# Side-chain swaps in a nanobody against a tetratricopeptide repeat protein

The target is a tetratricopeptide repeat protein from Oscillatoriophycideae, possibly just one domain of it.

Target sequence: MAACNNAETLAPNDLNIKDSRGLVRALTGDNKGAIEDFQAFIQGTNNREAEERRQSWINDLENNQNPFTSEELDKLKKESESN

Starting nanobody, numbered sequentially rather than by an antibody scheme: DVQLVESGGGLVQAGGSLRVSCAASGRDFSLYGMGWFRQAPGKEREFVAAILLEEGRTYYADSVKGRFTISRDSAKNTVYLQMNSLKPEDTAVYYCAASTGDDIASLLLALFSEYWGQGTQVTVSS

Co-folded model of the target and the binder:
């Protein structure tokens, strides 16, 4: 079983990896796995806006709704360009 | 500059098959992946399938798993989407997209897919 040996370095990478995996899982029909990954992201982040967004995605997935509308994708694109 | 040209769309009866293709051409470039998206009238564009061109790994939307197969040619500049067991709800314009980025999630979300084709119509009659 792999454990985090360098928590500061691994924690940021682990969160980004889980968030990206969650997106792929949601887009490929693994809603349960996506929810788990987004929940892990929420627990590891202290950015309230990022937390609220992943919670909104989780709520949509739990209700069998697509969280990745054109509007949401535009917001994500703008955020990546800002960061 | 990269140009993407889709072909192979058309009209087919439910239960039938179609194969669409997308050819990338242009100046020297290195594409990370290519994918298919579709949009029915009045609906949001949605992810259908993608392939990582060097690795060959594929991804499918749940609604098409087991029915659609994405593949690439040996030159890695043309992708194919074999669509079997077609249903009326598969009716849409199918768009090819390509990306030079190396982020799988961004490819599937089309966030950094900087090259898009003109689209090819697929119509499935009941």
């Amino acid at each position: 079983m792999a454990a985090c040996n360098n928590a500061e370095t691994l924690a940021p990478n682990d969160l980004n990896i889980k968030d990206s995996r969650g997106l792929v899982r949601a887009l490929t029909g693994d809603n349960k796995g996506a929810i788990e990954d987004f929940q892990a992201f929420i627990q590891g982040t202290n950015n309230r806006e990022a937390e609220e967004r992943r919670q909104s995605w989780i709520n949509d997935l739990e209700n069998n709704q697509n969280p990745f509308t054109s509007e949401e994708l535009d917001k994500l694109k703008k955020e990546s360009e800002s960061n | 500059d990269v140009q993407l040209v889709e072909s192979g769309g058309g009209l087919v009866q439910a239960g039938g098959s179609l194969r669409v293709s997308c050819a990338a051409s242009g100046r020297d470039f290195s594409l990370y992946g290519m994918g298919w998206f579709r949009q029915a009238p009045g609906k949001e564009r949605e992810f259908v399938a993608a392939i990582l061109l060097e690795e060959g790994r594929t991804y499918y939307a749940d609604s098409v798993k087991g029915r659609f197969t994405i593949s690439r040619d040996s030159a890695k500049n043309t992708v194919y989407l074999q669509m079997n067991s077609l249903k009326p709800e598969d009716t849409a314009v199918y768009y090819c997209a390509a990306s030079t980025g190396d982020d799988i999630a961004s490819l599937l979300l089309a966030l950094f897919s900087e090259y898009w084709g003109q689209g090819t119509q697929v119509t499935v009659s009941s």

All structures and binding effects here come from prediction, and none has been measured.

## 1. D28->T

The binder's D28 sits in CDR1, without lasting target contact. With D28->T included, the binder is predicted to outbind the starting design, so this becomes the parent sequence.

T28 makes no contact either. In CDR3, F112 picks up target K77 and L109 loses target L23, but neither shift clearly explains the gain.

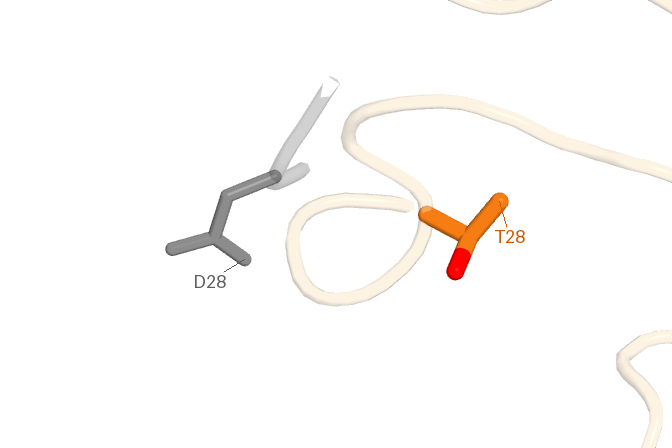
D28->T, with the old binder overlaid on the new pose, the old side chain gray and the new one orange; target residues, blue in close-ups, are too distant to appear. The close-ups each come from a single predicted structure, whose polar contacts are dashed; the text goes by what most predictions agree on, which may be fewer bonds.

## 2. S106->Y, L111->I, S113->N

Of these CDR3 residues, only L111 holds the target, at L73 and K77. The mutant shows a loss in predicted affinity, and the parent sequence stays.

Y106 grazes target P12, I111 adds target L76, and N113 touches nothing consistently. However, binder E44, A105 and L109 stop packing against target T69, L23 and F68, respectively, which may outweigh the additions.

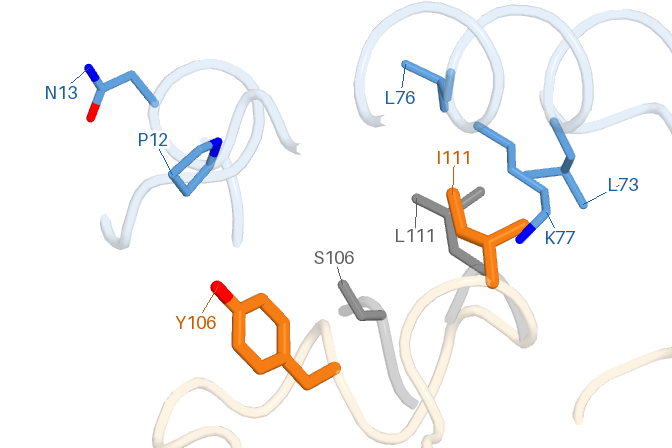
L111->I and S106->Y with target P12, L73, L76 and K77.

## 3. A105->L, L108->Y, L111->I, F112->M

All four CDR3 residues touch the target: A105 at L23, L108 at V24 and L27, L111 at L73 and K77, and F112 at K77 and S80. The bottom line is much poorer predicted binding, so the swaps are dropped.

No reliable binding arrangement emerges. Larger side chains at 105 and 108 may crowd the target helix, though no swap is isolated.

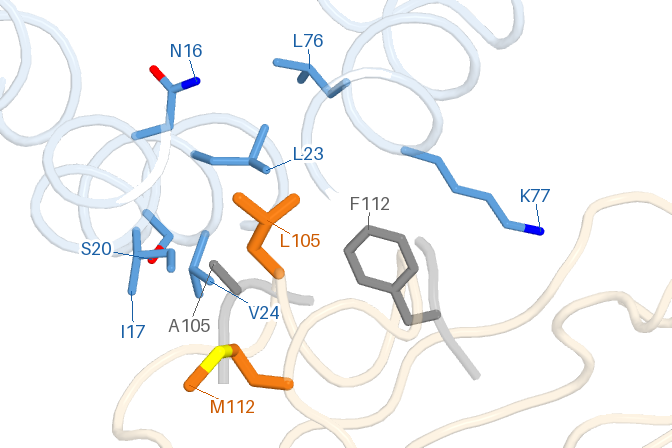
A105->L and F112->M with target residues including S20, L23, V24 and K77.

## 4. L52->E, L111->I, E114->G

Binder L52 (CDR2) and E114 (CDR3) lack steady contacts, while L111 rests on target L73 and K77. With these swaps, predicted affinity decreases, and the parent sequence stands.

E52 and G114 find no partners, I111 keeps only K77, and binder F112 loses K77. Reduced burial of nonpolar surface could account for the drop.

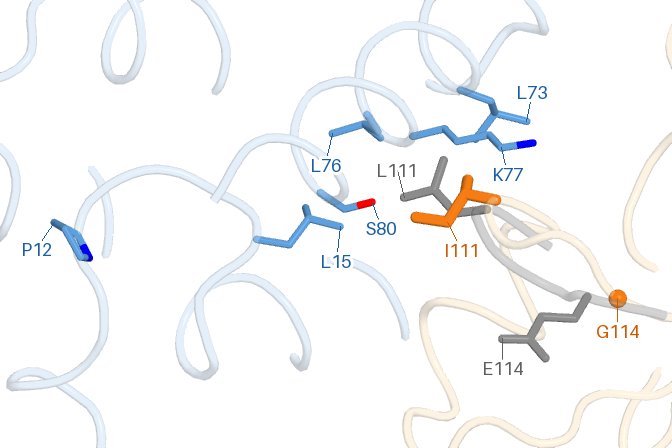
L111->I and E114->G with target residues including L73, L76 and K77.

## 5. A110->G, L111->I, S113->N

In CDR3, A110 brushes target K77, L111 meets L73 and K77, and S113 has no regular partner. Computed against the parent sequence, the outcome is positive for binding, and all three swaps carry forward.

I111 now lies against target I17 and L73, while G110 and N113 make no steady contact. Mutant 2 shares two of these swaps, so the difference comes from adding G110, retaining S106, or both. Glycine may let the loop settle more comfortably.

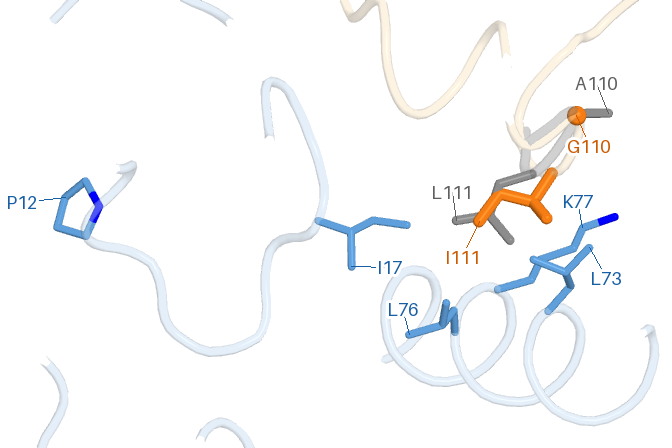
L111->I and A110->G with target residues including I17, L73 and K77.

## 6. D103->N, L109->W, F112->Y

In CDR3, D103 touches target K18 and hydrogen-bonds to the backbone of D19, close to that residue's like charge. L109 nestles among target I17, L27, F68 and L73, and F112 meets I17, K77 and S80. The mutant's modelled grip loosens sharply, and it is discarded.

Its placement is uncertain. Tryptophan may be too bulky for the leucine's site, outweighing any relief of charge repulsion at 103.

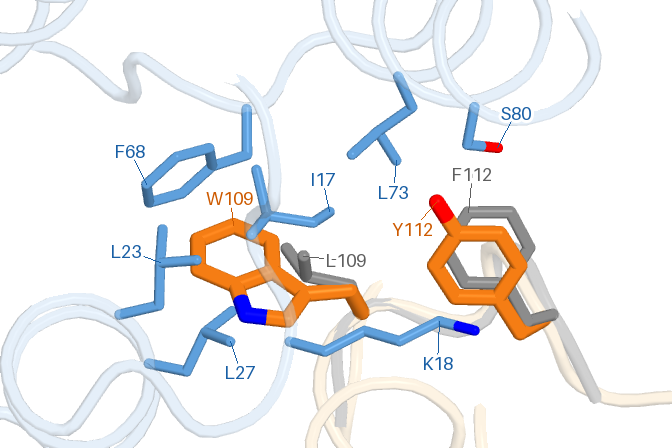
L109->W and F112->Y, overlaid on the parent's pose, with target residues including I17, L27, F68 and L73.

## 7. I104->F, S106->Q, F112->T

Within CDR3, I104 leans on target V24, S106 skims K18, and F112 covers I17, K77 and S80. With these swaps, the binder is expected to fall far below the parent sequence, which stays.

There is no dependable pose to inspect. Crowding at 104 or a small polar residue at 112 could be responsible.

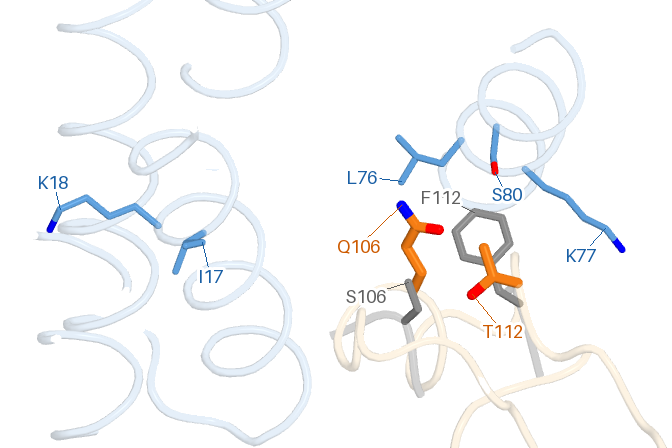
F112->T and S106->Q with target I17, K18, L76, K77 and S80.

## 8. S106->Y, L107->F, F112->L

Again in CDR3, S106 skims target K18, L107 has no steady contact, and F112 covers I17, K77 and S80. This mutant gains predicted affinity and becomes the parent sequence.

Y106 settles against target L23 and S80, while F107 and L112 have no lasting partners. Binder L108, L109 and I111 gain target V24, L23 and L76, respectively. Binder D103 loses K18 and its bond to D19, and E44 loses a hydrogen bond to target S70.

Better hydrophobic packing seems to outweigh those losses. Y106 also appears in the weaker mutant 2, so its value probably depends on its neighbors.

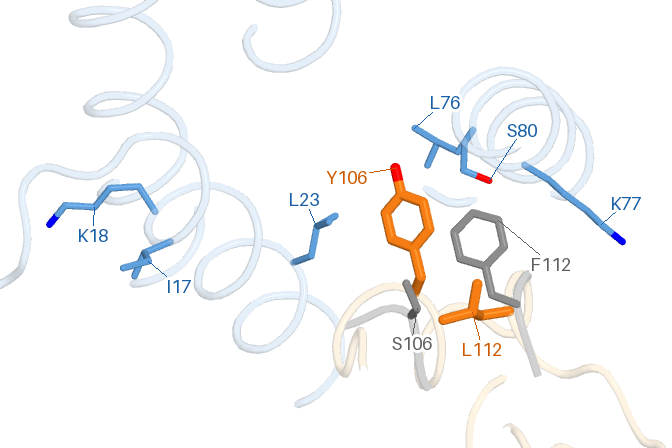
F112->L and S106->Y with target residues including I17, K18, L23 and S80.

## 9. D102->N

The binder's D102, in CDR3, has no consistent target contact. The upshot is essentially unaffected predicted binding, and the parent sequence is kept.

N102 also stays clear of the target, which may be why the charge matters little. Binder E44 regains its hydrogen bond to target S70 without evident benefit.

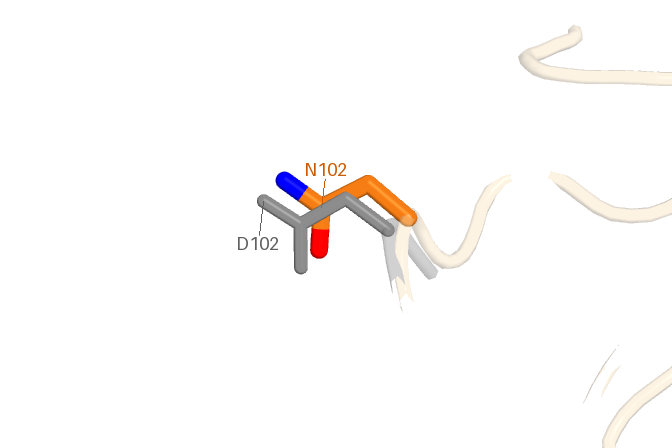
D102->N, with no target residue near enough to draw.

## 10. Y59->F, A105->P, Y106->F

Y59 in CDR2 touches target V24 and T28. In CDR3, A105 touches S20 and L23, and Y106 touches L23 and S80. With these swaps, predicted affinity decreases steeply, so none is kept.

F59 loses T28, P105 trades S20 for V24, and both F106 and binder L109 lose L23. Binder E44 regains its bond to S70. Proline may distort the loop, but the two missing hydroxyls could also matter.

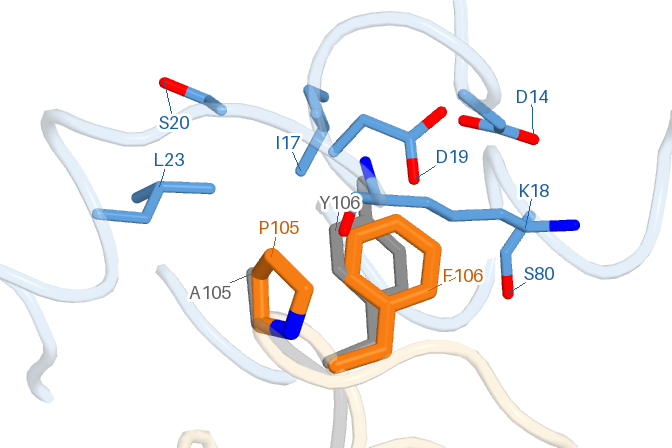
A105->P and Y106->F with target residues including S20, L23 and S80.

## 11. Y106->W, L109->K, I111->K

In CDR3, Y106 contacts target L23 and S80, L109 contacts L23, L27, F68 and L73, and I111 contacts L73, L76 and K77. The computed outcome is strongly negative for binding, and the parent sequence stays.

No convincing complex forms. Burying two lysines against a largely nonpolar surface, near the target's own K77, is probably costly.

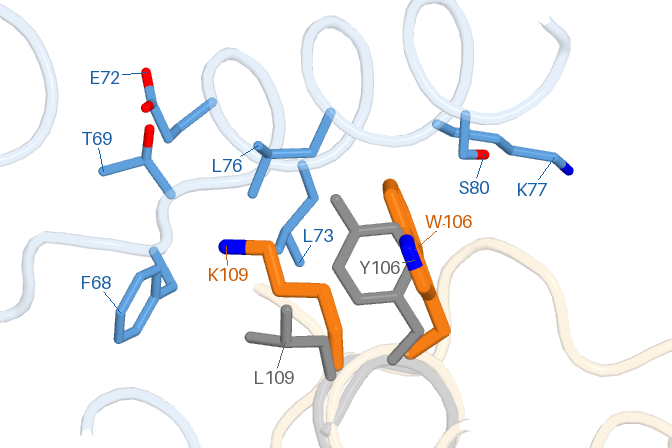
L109->K and Y106->W, overlaid on the parent's pose, with target residues including F68, L73, L76 and S80.

## 12. Y106->F, L109->D, I111->G

The same three binder residues change, spanning the target's leucine-rich patch around L23, L27, L73 and L76. The predicted grip loosens greatly, and the mutant is set aside.

Its position is again unresolved. Aspartate would put a charge among nonpolar groups, and glycine removes the side chain that covered L73 and L76.

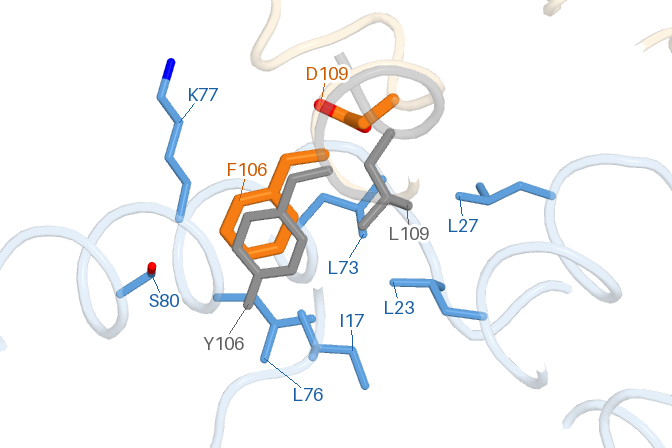
L109->D and Y106->F with target residues including L23, L27, L73 and S80.

## 13. F29->S, G33->A, L52->E, T100->R

Binder F29 and G33 (CDR1), L52 (CDR2) and T100 (CDR3) all lack stable target contacts. With these swaps, the binder is predicted to outbind the parent sequence, and all four carry forward.

The replacements make no steady contact either, so the interface offers no explanation. An indirect effect on loop shape is possible.

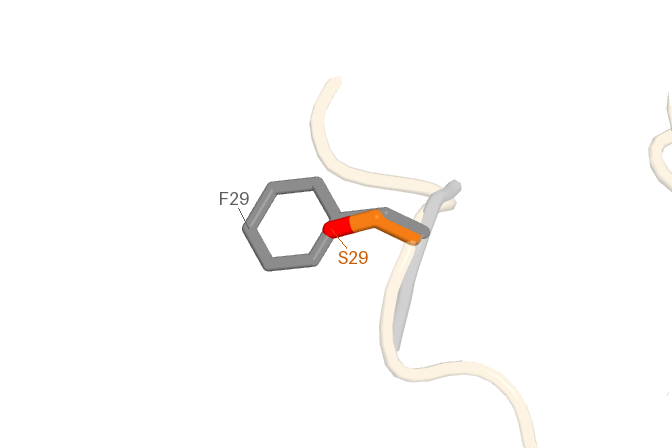
F29->S, with no target residue in range.

## 14. Y32->F, E55->S, S99->T

These binder residues lie in CDR1, CDR2 and CDR3, respectively, and none engages the target steadily. The mutant shows about the same predicted affinity, so the parent sequence remains.

The new side chains also stay off the target. Binder E44 recovers its bond to target S70, again to no apparent advantage.

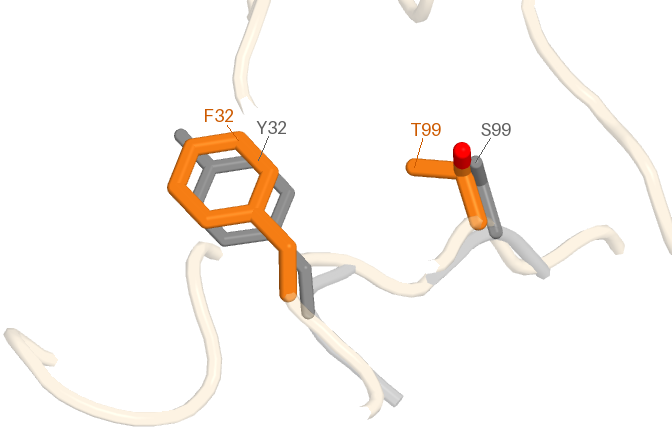
Y32->F and S99->T, with no target residue close by.

## 15. A105->M, Y106->R, L108->I, L109->F

In CDR3, A105 meets target S20 and L23, Y106 meets L23, L108 meets V24 and L27, and L109 meets L23, L27, F68 and L73. The verdict is far poorer predicted binding, and the swaps are dropped.

The binder cannot be placed with confidence. Extra bulk at 105 and 109, or a charge beside L23, may spoil a close fit.

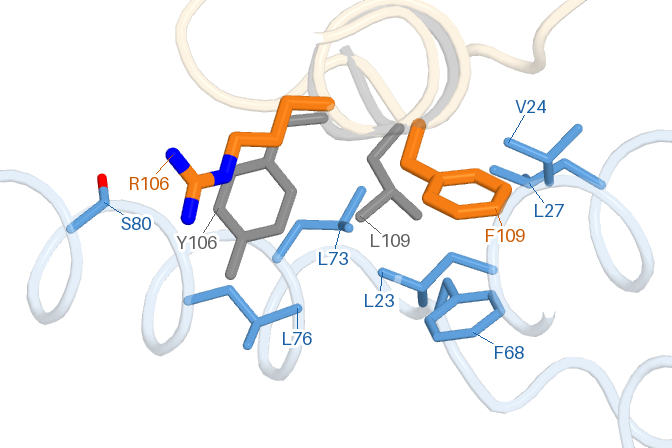
L109->F and Y106->R, overlaid on the parent's pose, with target residues including L23, L27, F68 and L73.

## 16. L109->R

CDR3's L109 bridges target L23, L27, F68 and L73. With arginine there, predicted affinity falls drastically, and the parent sequence stands.

This single swap is enough to lose a credible pose. A long, charged side chain likely cannot be buried in this hydrophobic site.

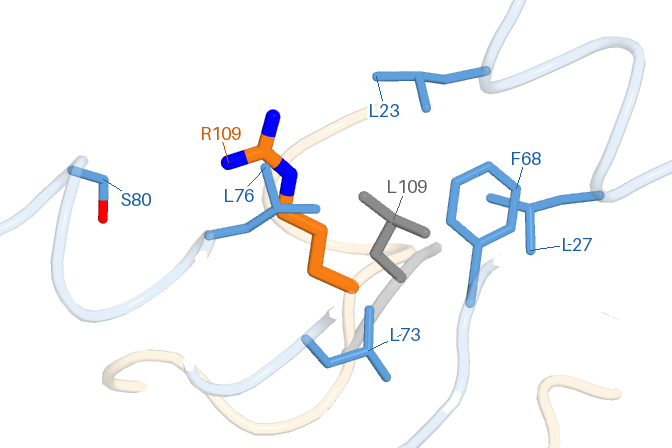
L109->R, overlaid on the parent's pose, with target residues including L23, L27, F68 and L73.

## What this target wants

The best design is mutant 13, which also carries the swaps from mutants 1, 5 and 8. It has a confidently modelled interface and is predicted to bind far better than the start.

Final sequence: DVQLVESGGGLVQAGGSLRVSCAASGRTSSLYAMGWFRQAPGKEREFVAAIELEEGRTYYADSVKGRFTISRDSAKNTVYLQMNSLKPEDTAVYYCAASRGDDIAYFLLGILNEYWGQGTQVTVSS

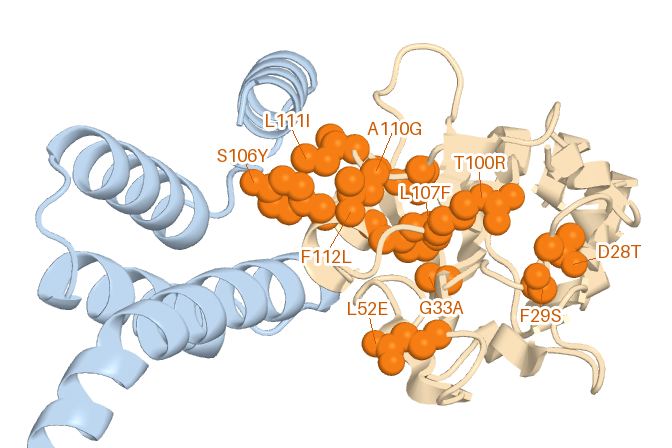
The final complex, with the target pale blue, the binder pale orange and changed side chains as orange spheres.

The predictions favor a nonpolar CDR3 face against the target's helices. Leucine at binder 109 is central, reaching target L23, L27, F68 and L73. Around it, they favor small alanine at 105 against S20 and L23, leucine at 108 against V24 and L27, and an aliphatic residue at 111 against L73, L76 and K77. Tyrosine at 106 can cover L23, given suitable neighbors.

At the edges, the favored design retains binder Y59 on target V24, E44 on T69, D62 on G29, and K65 hydrogen-bonded to the backbone of T28.

The predictions argue most clearly against charge at 109. They also disfavor aromatics there, larger residues or proline at 105, and lysine or glycine at 111, though those swaps appear only in combinations. Positions away from the interface can improve predicted binding too, for reasons the contacts do not reveal.